# Designing a nanobody against the bacterial heat shock protein HspQ

Target sequence: MKTAKFAIGQVVRHRLFSFRGIIFDVDPQFANTEEWYQSIPAEVRPNKDQPFYHLLAENSETEYIAYVSEQNLLEDDSDEPVRHPQIRDLFDRRPDGHYEPKRQSRH

Starting nanobody: EVQLVESGGGLVEAGGSLRLSCVASGLTLDHYIMAWFRQVPGQEREFVSHILWRVSLKYYADSVKGRFTISRDNAKNAMYLQMNELKPDDTAVYYCAARDPGSDSRRPLEGLAFWGQGTQVTVSS

In silico complex, binder last:
């Protein structure tokens, strides 16, 4: 069992592509379908045996959800707030810029 | 094979209520945003509501907020739209949709991947 490198509420960015997001849940290993997995181009297809993160994600054009392997995420140290409209429903933003999960969303 | 099947549409008087259902098969809904859209002939589809399935996080268009309620039933793999205080302007074909998550390498925009056939809602004055 691998320990997750990132935590719920942490802002991360993709190491190869221009998007970032806030983690709202974590799977200890890949947990989507094989068809979805095979839709990832082979040259960037990650190992299944690692944490995968559910992100409220954004790029310069839009907001969406993403499912991203740990190997492809980096800590996002920018001071820029993430603009996904659903962040306010899951997190409170602290004065230091950190996002803290609301008690309801923690279950 | 993925299927989304809507039901519950019909004719209703203004001020009335309807409950739409969407039953999904062939999907692991925990990875999806499930959504309702509506369309009037000659217009683009209009977003109504969605639910981020994994955490049951709900979002509504301003035009329906306070009148419509989206919900889920995990055991039945089903999503619902309770529509109260219906207005003639709510008349449309209502579609159930599922949005695939983006991946490590996909462009950030994963379009809505699956659509139901639609169910007609008609609100008379």
């Amino acid at each position: 069992m691998k320990t997750a490198k990132f935590a719920i509420g942490q802002v991360v960015r993709h190491r190869l592509f221009s998007f970032r997001g806030i983690i709202f849940d974590v799977d200890p290993q890949f947990a989507n379908t094989e068809e979805w997995y095979q839709s990832i181009p082979a040259e960037v297809r990650p190992n299944k045996d690692q944490p995968f993160y559910h992100l409220l994600a954004e790029n310069s054009e839009t907001e969406y959800i993403a499912y991203v392997s740990e190997q492809n995420l980096l800590e996002d140290d920018s001071d820029e707030p993430v603009r996904h409209p659903q962040i306010r429903d899951l997190f409170d933003r602290r004065p230091d810029g950190h996002y803290e999960p609301k008690r309801q969303s923690r279950h | 094979e993925v299927q989304l099947v809507e039901s519950g549409g019909g004719l209703v008087e203004a001020g009335g209520s309807l409950r739409l259902s969407c039953v999904a098969s062939g999907l692991t809904l925990d990875h999806y945003i499930m959504a309702w859209f509506r369309q009037v002939p000659g217009q683009e589809r209009e977003f109504v509501s969605h639910i981020l399935w994994r955490v049951s996080l709900k979002y509504y268009a301003d035009s329906v907020k306070g009148r419509f309620t989206i919900s889920r039933d995990n055991a039945k793999n089903a999503m619902y739209l309770q529509m109260n205080e219906l207005k003639p302007d709510d008349t449309a074909v209502y579609y159930c949709a599922a949005r695939d998550p983006g991946s490590d390498s996909r462009r950030p925009l994963e379009g809505l991947a699956f659509w139901g056939q639609g169910t007609q809602v008609t609100v008379s004055s």

All structures and binding outcomes here are computed predictions, and none has been measured.

## What comes of arginine 99 to glutamine and aspartate 104 to glutamate?

The candidate scores level with the starting design, which remains the incumbent. Both mutations lie in the nanobody's CDR3 (residues are numbered sequentially along each chain). Position 99 has no steady contact either way. The longer Glu104 keeps a hydrogen bond to the target's Asn72 but loses those to His14 and Ser69, suggesting that this polar network adds little.

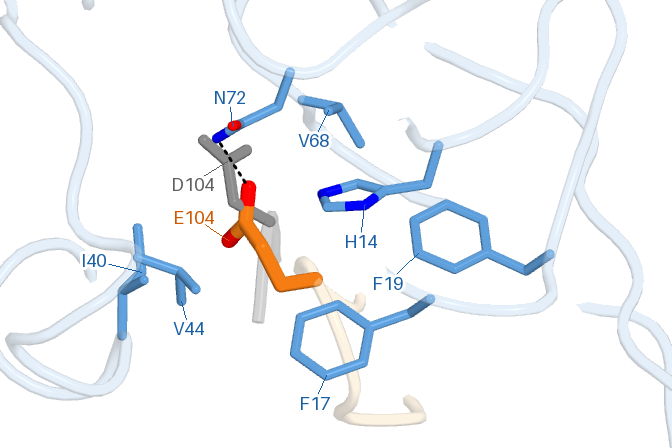
Aspartate 104 to glutamate near target His14 and Asn72, with the old side chain gray, the new one orange and target residues blue. Here and below, any dashes link polar atoms that lie close in one sampled model; the text follows the consensus of the predictions, so the two can differ.

## How do leucine 52 to methionine and glycine 102 to arginine fare?

This is a poorer predicted binder, so neither mutation is kept. In the incumbent, CDR2's Leu52 rests against the target's Phe24 and Ile65, while CDR3's Gly102 forms backbone hydrogen bonds with target Ile65 and Tyr67. The candidate cannot be placed reliably on the target, leaving the cause uncertain.

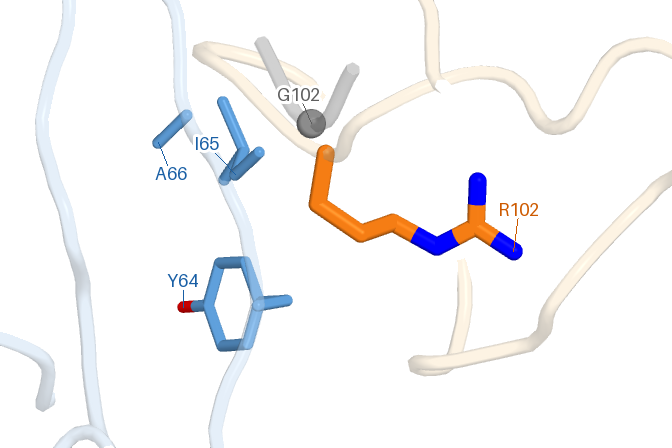
Glycine 102 to arginine beside target Tyr64, Ile65 and Ala66.

## What about histidine 31 to phenylalanine with aspartate 100 to glutamine?

The pair is predicted to bind more tightly and becomes the incumbent. In CDR1, Phe31 gives up histidine's hydrogen bond to the backbone of target Ala31 but still lies against Ala31, Asn32, His54 and Tyr67. Gln100 settles against the target's Trp36, which aspartate only grazed. A greasier ring and a neutral amide may both suit this partly aromatic surface, though their effects cannot be separated.

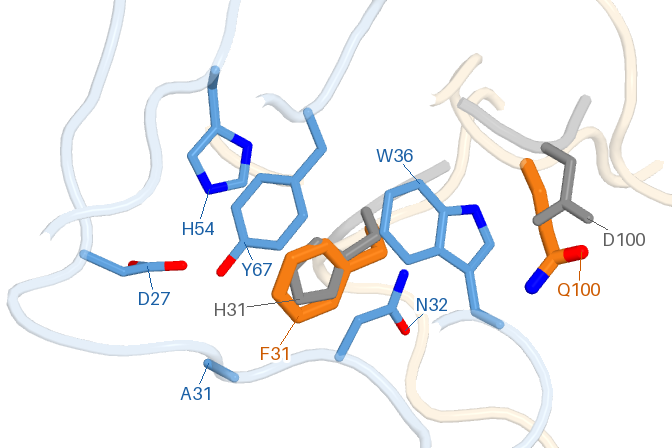
Histidine 31 to phenylalanine and aspartate 100 to glutamine near target Asn32, Trp36, His54 and Tyr67.

## What follows from phenylalanine 31 to leucine and isoleucine 33 to asparagine?

The candidate scores far below the incumbent. Leu31 reaches only the target's Asn32, and polar Asn33 loses isoleucine's contact with target Ile65. Both mutations remove nonpolar packing from CDR1, a likely reason for the drop.

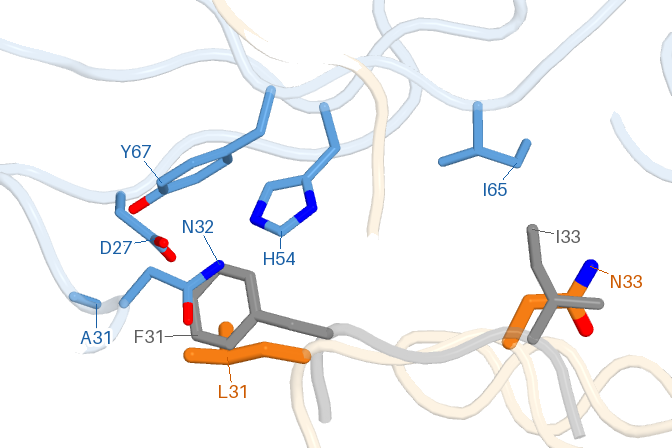
Phenylalanine 31 to leucine and isoleucine 33 to asparagine near target Asn32, Ile65 and Tyr67.

## How do phenylalanine 31 to valine, glutamine 100 to leucine and aspartate 104 to glutamine compare?

Together they make a much poorer predicted binder. They replace the ring beside the target's Tyr67, the amide against its Trp36 and the acid bonded to its His14 and Asn72. No dependable binding position emerges, so the new contacts are unknown.

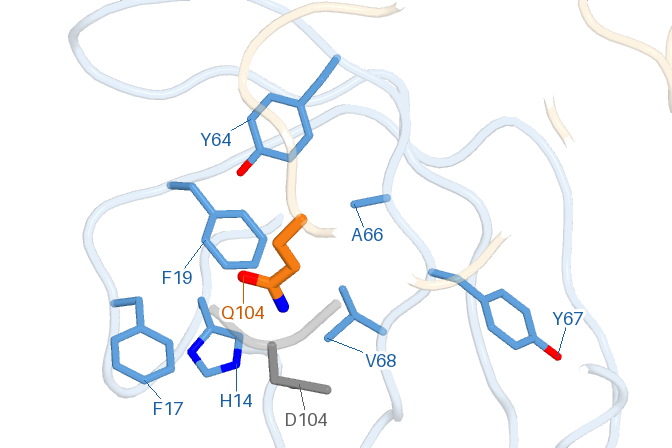
Aspartate 104 to glutamine near target His14 and Phe17, with the candidate laid onto the incumbent's pose.

## What happens with isoleucine 33 to glycine and serine 103 to threonine?

Predicted binding is much weaker. Glycine removes the side chain that met the target's Ile65, and threonine adds a branch where serine touched target Trp36 and Ile40. With the candidate's placement uncertain, either could be responsible.

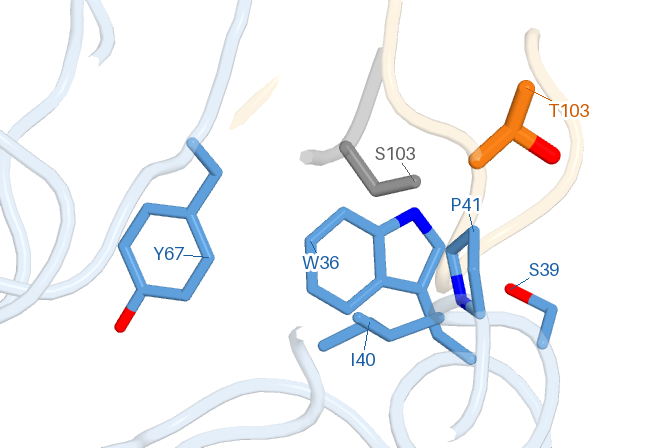
Serine 103 to threonine near target Trp36 and Ile40, with the candidate laid onto the incumbent's pose.

## What comes of lysine 58 to threonine and glycine 102 to alanine?

This better predicted binder takes over as the incumbent. In CDR2, Lys58 only brushed the target's Gln86 and Asp89, whereas Thr58 bonds to Gln86 through its backbone. Ala102 preserves the backbone pairing with target Ile65 and Tyr67 and adds contact with Tyr64 and Ala66. Its methyl group seems to fit along this strand, but either mutation could supply the gain.

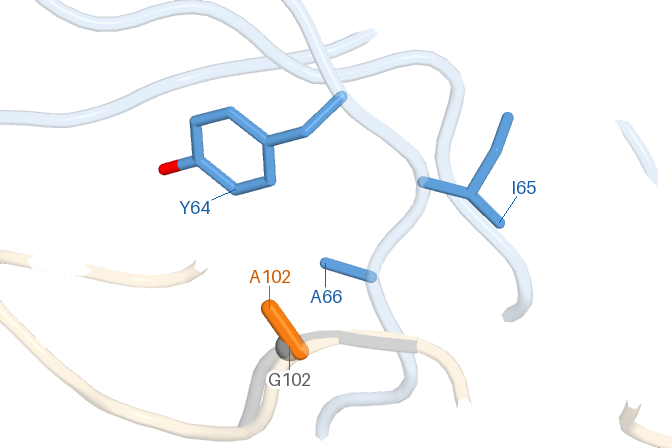
Glycine 102 to alanine beside target Tyr64, Ile65 and Ala66.

## What about phenylalanine 31 to histidine, glutamine 100 to aspartate and alanine 102 to glycine?

Restoring these starting residues scores far below the incumbent. His31 regains its hydrogen bond to target Ala31 but misses His54. Asp100 lacks the bond that Gln100 makes to target Asn32 in the incumbent, and Gly102 loses the packing against Tyr64 and Ala66. The three replaced residues matter as a group, since Thr58 does not make up for their absence.

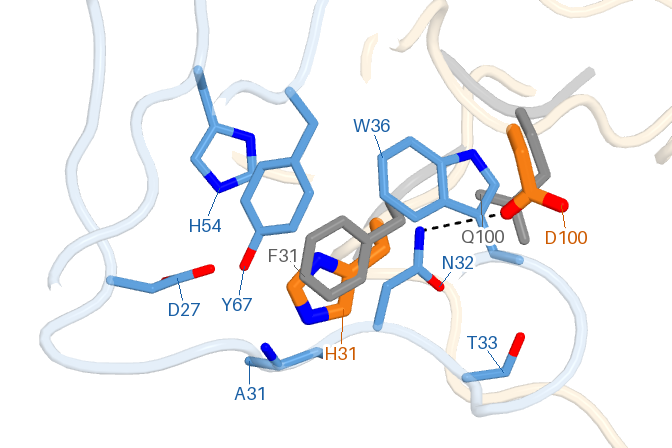
Phenylalanine 31 to histidine and glutamine 100 to aspartate near target Ala31, Asn32, Trp36 and His54.

## How do serine 105 to aspartate and proline 108 to alanine fare?

Predicted binding is about unchanged, and the incumbent stays. In CDR3, Asp105 leans on the target's Phe17, which serine hardly reached, while Ala108 loses proline's contact with target Tyr64. The effects may cancel, or both may be small.

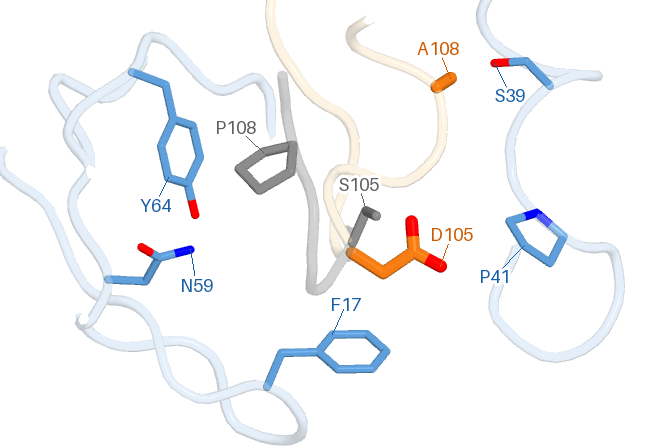
Serine 105 to aspartate and proline 108 to alanine near target Phe17 and Tyr64.

## What follows from serine 103 to tyrosine, aspartate 104 to glycine and serine 105 to aspartate?

The candidate scores above the incumbent and replaces it. Ser103 touched only the target's Trp36, but Tyr103 spans Phe17, Trp36, Ile40 and Pro41, a hydrophobic patch suited to a large ring. Gly104 trades bonds to target His14 and Asn72 for a backbone bond to Tyr64, and Asp105 meets Phe17 and Phe19. Tyrosine is a plausible source of the gain, though glycine's flexibility may help the loop adjust.

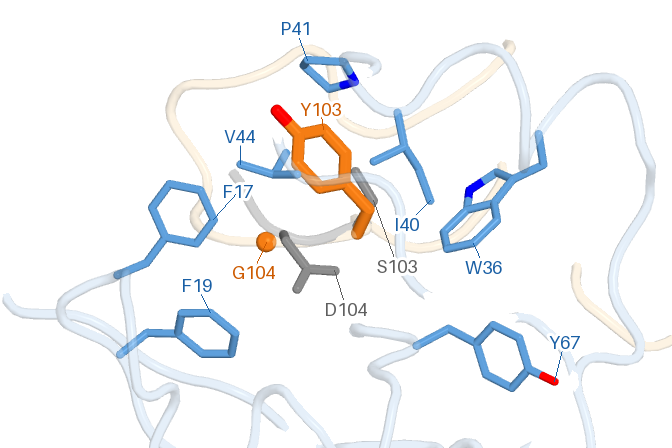
Serine 103 to tyrosine and aspartate 104 to glycine near target Phe17, Trp36, Ile40 and Pro41.

## How do leucine 52 to phenylalanine, serine 56 to threonine and glutamine 100 to leucine compare?

They are predicted to bind far more weakly. Phe52 touches the target's Phe24 and Ile65, as leucine did, and position 56 remains without a steady partner. Leu100 keeps target Trp36 but cannot hydrogen-bond to Asn32. That loss, or crowding by Phe52, may contribute, but the contacts hardly explain so large a drop.

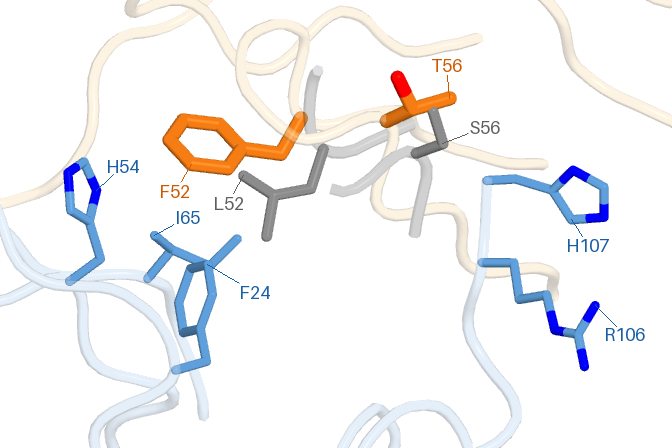
Leucine 52 to phenylalanine and serine 56 to threonine near target Phe24 and Ile65.

## What happens with tyrosine 59 to asparagine, glycine 104 to tyrosine and aspartate 105 to tryptophan?

The result is a much poorer predicted binder. Asn59 gives up most of tyrosine's contact with the target's Pro85 and Gln86. Tyr104 reaches target His14, Phe17, Pro41 and Val44 but loses the bond to Tyr64, and Trp105 keeps only Phe17. The nanobody's Tyr103 loses Phe17, and the hydrogen bonds from Thr58 and Gln100 disappear, suggesting that the added rings displace existing contacts.

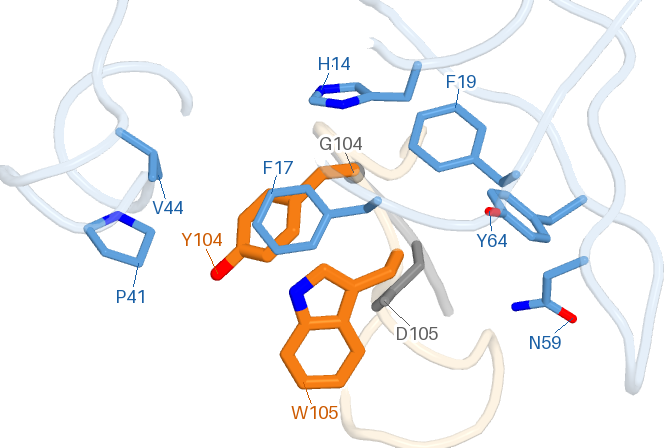
Glycine 104 to tyrosine and aspartate 105 to tryptophan near target His14, Phe17 and Phe19.

## What about leucine 57 to histidine with proline 101 to alanine?

The candidate scores about level and is not adopted. His57 keeps leucine's contacts with the target's Gln86, Asp89 and Leu90. Ala101 retains a backbone bond to target Trp36 and touches Ile65 and Ala66, but no longer Tyr67. The nanobody's Thr58 and Tyr59 also lose their contacts, which may therefore be dispensable.

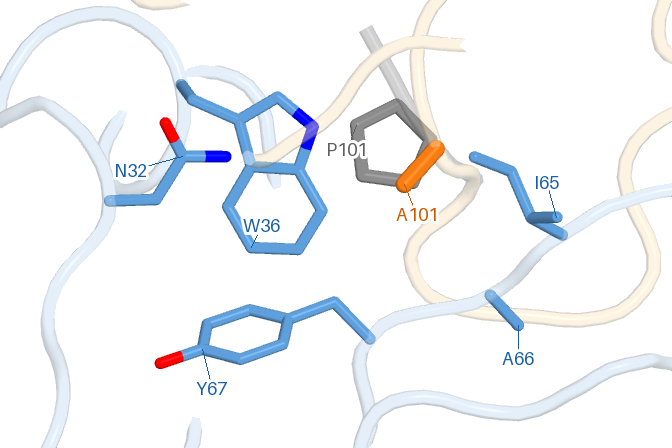
Proline 101 to alanine near target Trp36, Ile65, Ala66 and Tyr67.

## What comes of phenylalanine 31 to valine, leucine 57 to methionine and tyrosine 103 to aspartate?

These mutations score far below the incumbent. Val31 touches only the target's Asn32, Met57 loses target Asp89, and Asp103 loses Phe17 and Pro41. Shrinking both aromatic residues, and putting a charge against a hydrophobic patch, probably explains much of the decline.

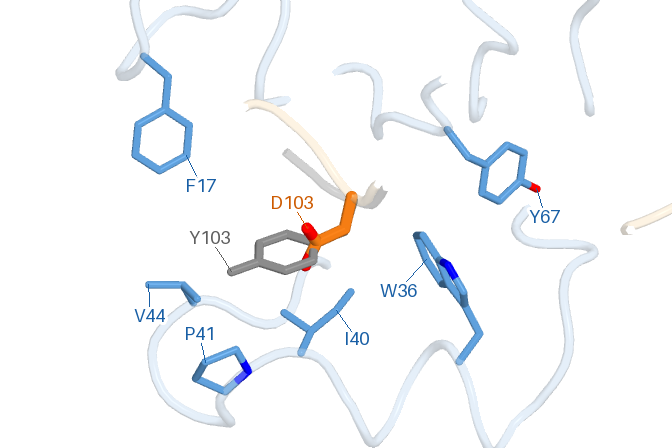
Tyrosine 103 to aspartate near target Phe17, Trp36, Ile40 and Pro41.

## How do phenylalanine 31 to arginine and serine 56 to alanine fare?

Predicted binding is weaker. Arg31 bonds to the backbone of target Ala31 and touches Asn32, but loses His54 and Tyr67. The nanobody's Arg54 also loses its bond to target His54. Since position 56 has no steady contact before or after, the missing ring is the likelier cause.

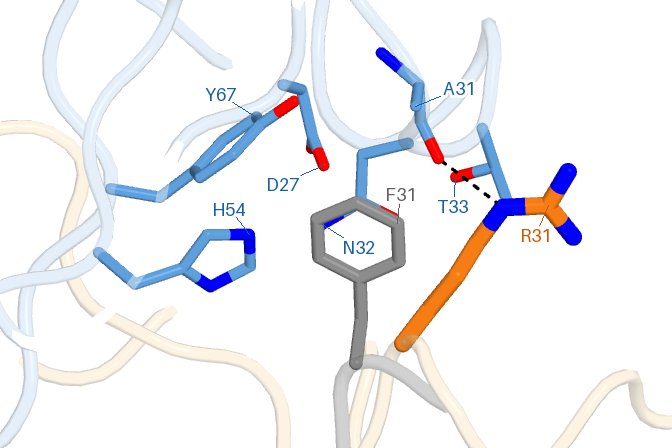
Phenylalanine 31 to arginine near target Ala31, Asn32, His54 and Tyr67.

## What follows from valine 55 to arginine and alanine 102 to proline?

This candidate is predicted to bind much more weakly. In CDR2, Arg55 gains bonds to the backbone of target Phe24 and Ser105 but loses valine's contact with Leu90. Proline has no backbone NH to donate, and Pro102 loses the bond to target Ile65 while keeping that to Tyr67. The broken strand pairing is a plausible cost.

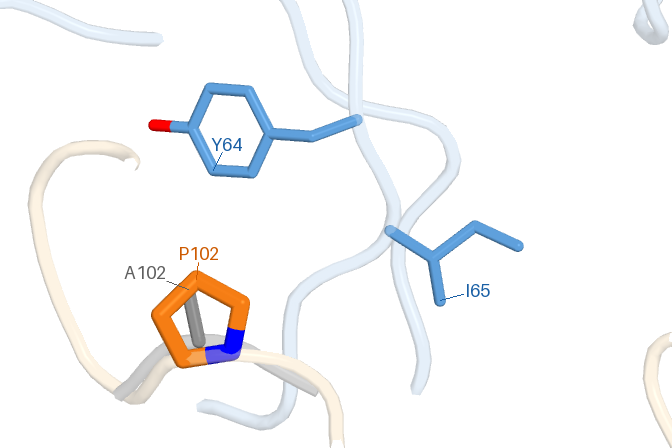
Alanine 102 to proline beside target Tyr64 and Ile65.

## How do proline 101 to phenylalanine, alanine 102 to methionine and tyrosine 103 to lysine compare?

They make a far poorer predicted binder. Phe101 reaches the target's His54 and keeps Ile65, but loses Trp36, Ala66 and Tyr67. Met102 loses the backbone bond to target Tyr67, and Lys103 touches only Trp36. Bulk at 101 and 102 may lift CDR3 from the strand, while lysine covers little of the hydrophobic patch.

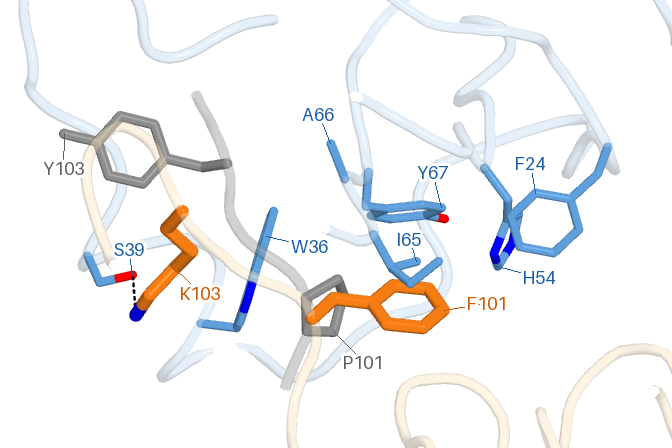
Proline 101 to phenylalanine and tyrosine 103 to lysine near target Trp36, His54 and Tyr67.

## What happens with phenylalanine 31 to isoleucine, isoleucine 33 to tyrosine and tyrosine 103 to histidine?

The candidate scores far below the incumbent. Ile31 keeps only the target's Asn32, and Tyr33, despite its size, scarcely meets target Ile65. His103 retains target Trp36 and Ile40 but misses Phe17 and Pro41, so a smaller, more polar ring appears not to replace tyrosine.

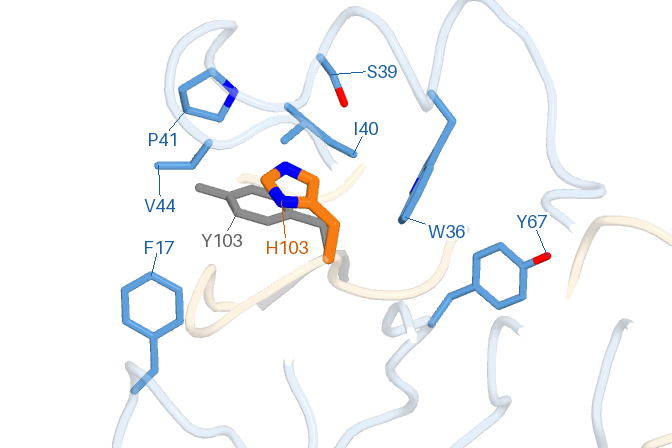
Tyrosine 103 to histidine near target Phe17, Trp36, Ile40 and Pro41.

## What about tyrosine 59 to lysine with alanine 102 to arginine?

The pair is a poorer predicted binder. Lys59 loses the target's Pro85 and only skims Gln86. Arg102 keeps alanine's contact with target Tyr64 and both backbone bonds, while neighboring Tyr103 trades target Pro41 for a bond to Asn72. The contacts do not single out a cause.

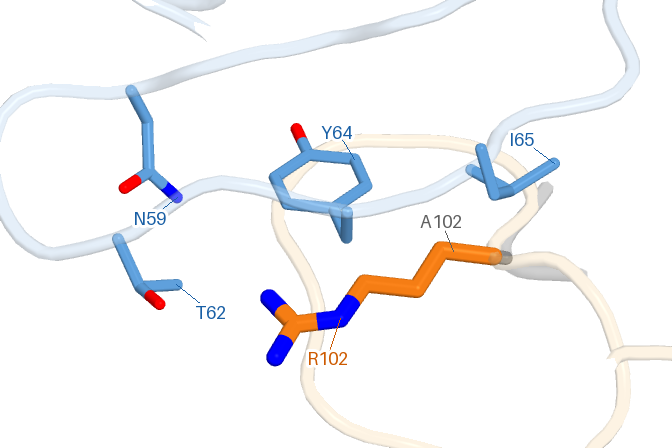
Alanine 102 to arginine near target Tyr64 and Ile65.

## What does HspQ want from a binder?

The best design carries Phe31, Thr58, Gln100, Ala102, Tyr103, Gly104 and Asp105. It is a far better predicted binder than the start, with a confidently modelled interface.

Final nanobody: EVQLVESGGGLVEAGGSLRLSCVASGLTLDFYIMAWFRQVPGQEREFVSHILWRVSLTYYADSVKGRFTISRDNAKNAMYLQMNELKPDDTAVYYCAARQPAYGDRRPLEGLAFWGQGTQVTVSS

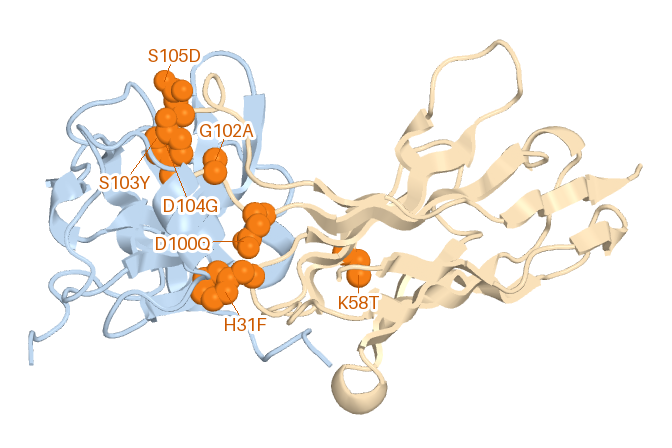
The final complex, with HspQ pale blue, the nanobody pale orange and side chains that differ from the start as orange spheres.

The predictions favor two aromatic anchors on the nanobody: Phe31 against the target's Ala31, Asn32, His54 and Tyr67, and Tyr103 across its Phe17, Trp36, Ile40 and Pro41. They favor compact residues at 101 and 102, with the backbone of 102 paired to target Ile65 and Tyr67. Nearby, Gln100 offers an amide to target Asn32, and Gly104 bonds to Tyr64.

The nanobody's Ile33, Leu52 and Val55 provide medium-sized nonpolar side chains around target Phe24, Ile65 and Leu90. Its Arg54 forms salt bridges with target Asp25 and Asp27, though it is never varied. Binder positions 57, 99 and 108 appear more tolerant.

Most mutations are tested in combination, so individual effects remain inferences. On that evidence, the predictions disfavor smaller or charged replacements for either anchor, proline or long side chains at 102, and extra rings at 101, 104 and 105.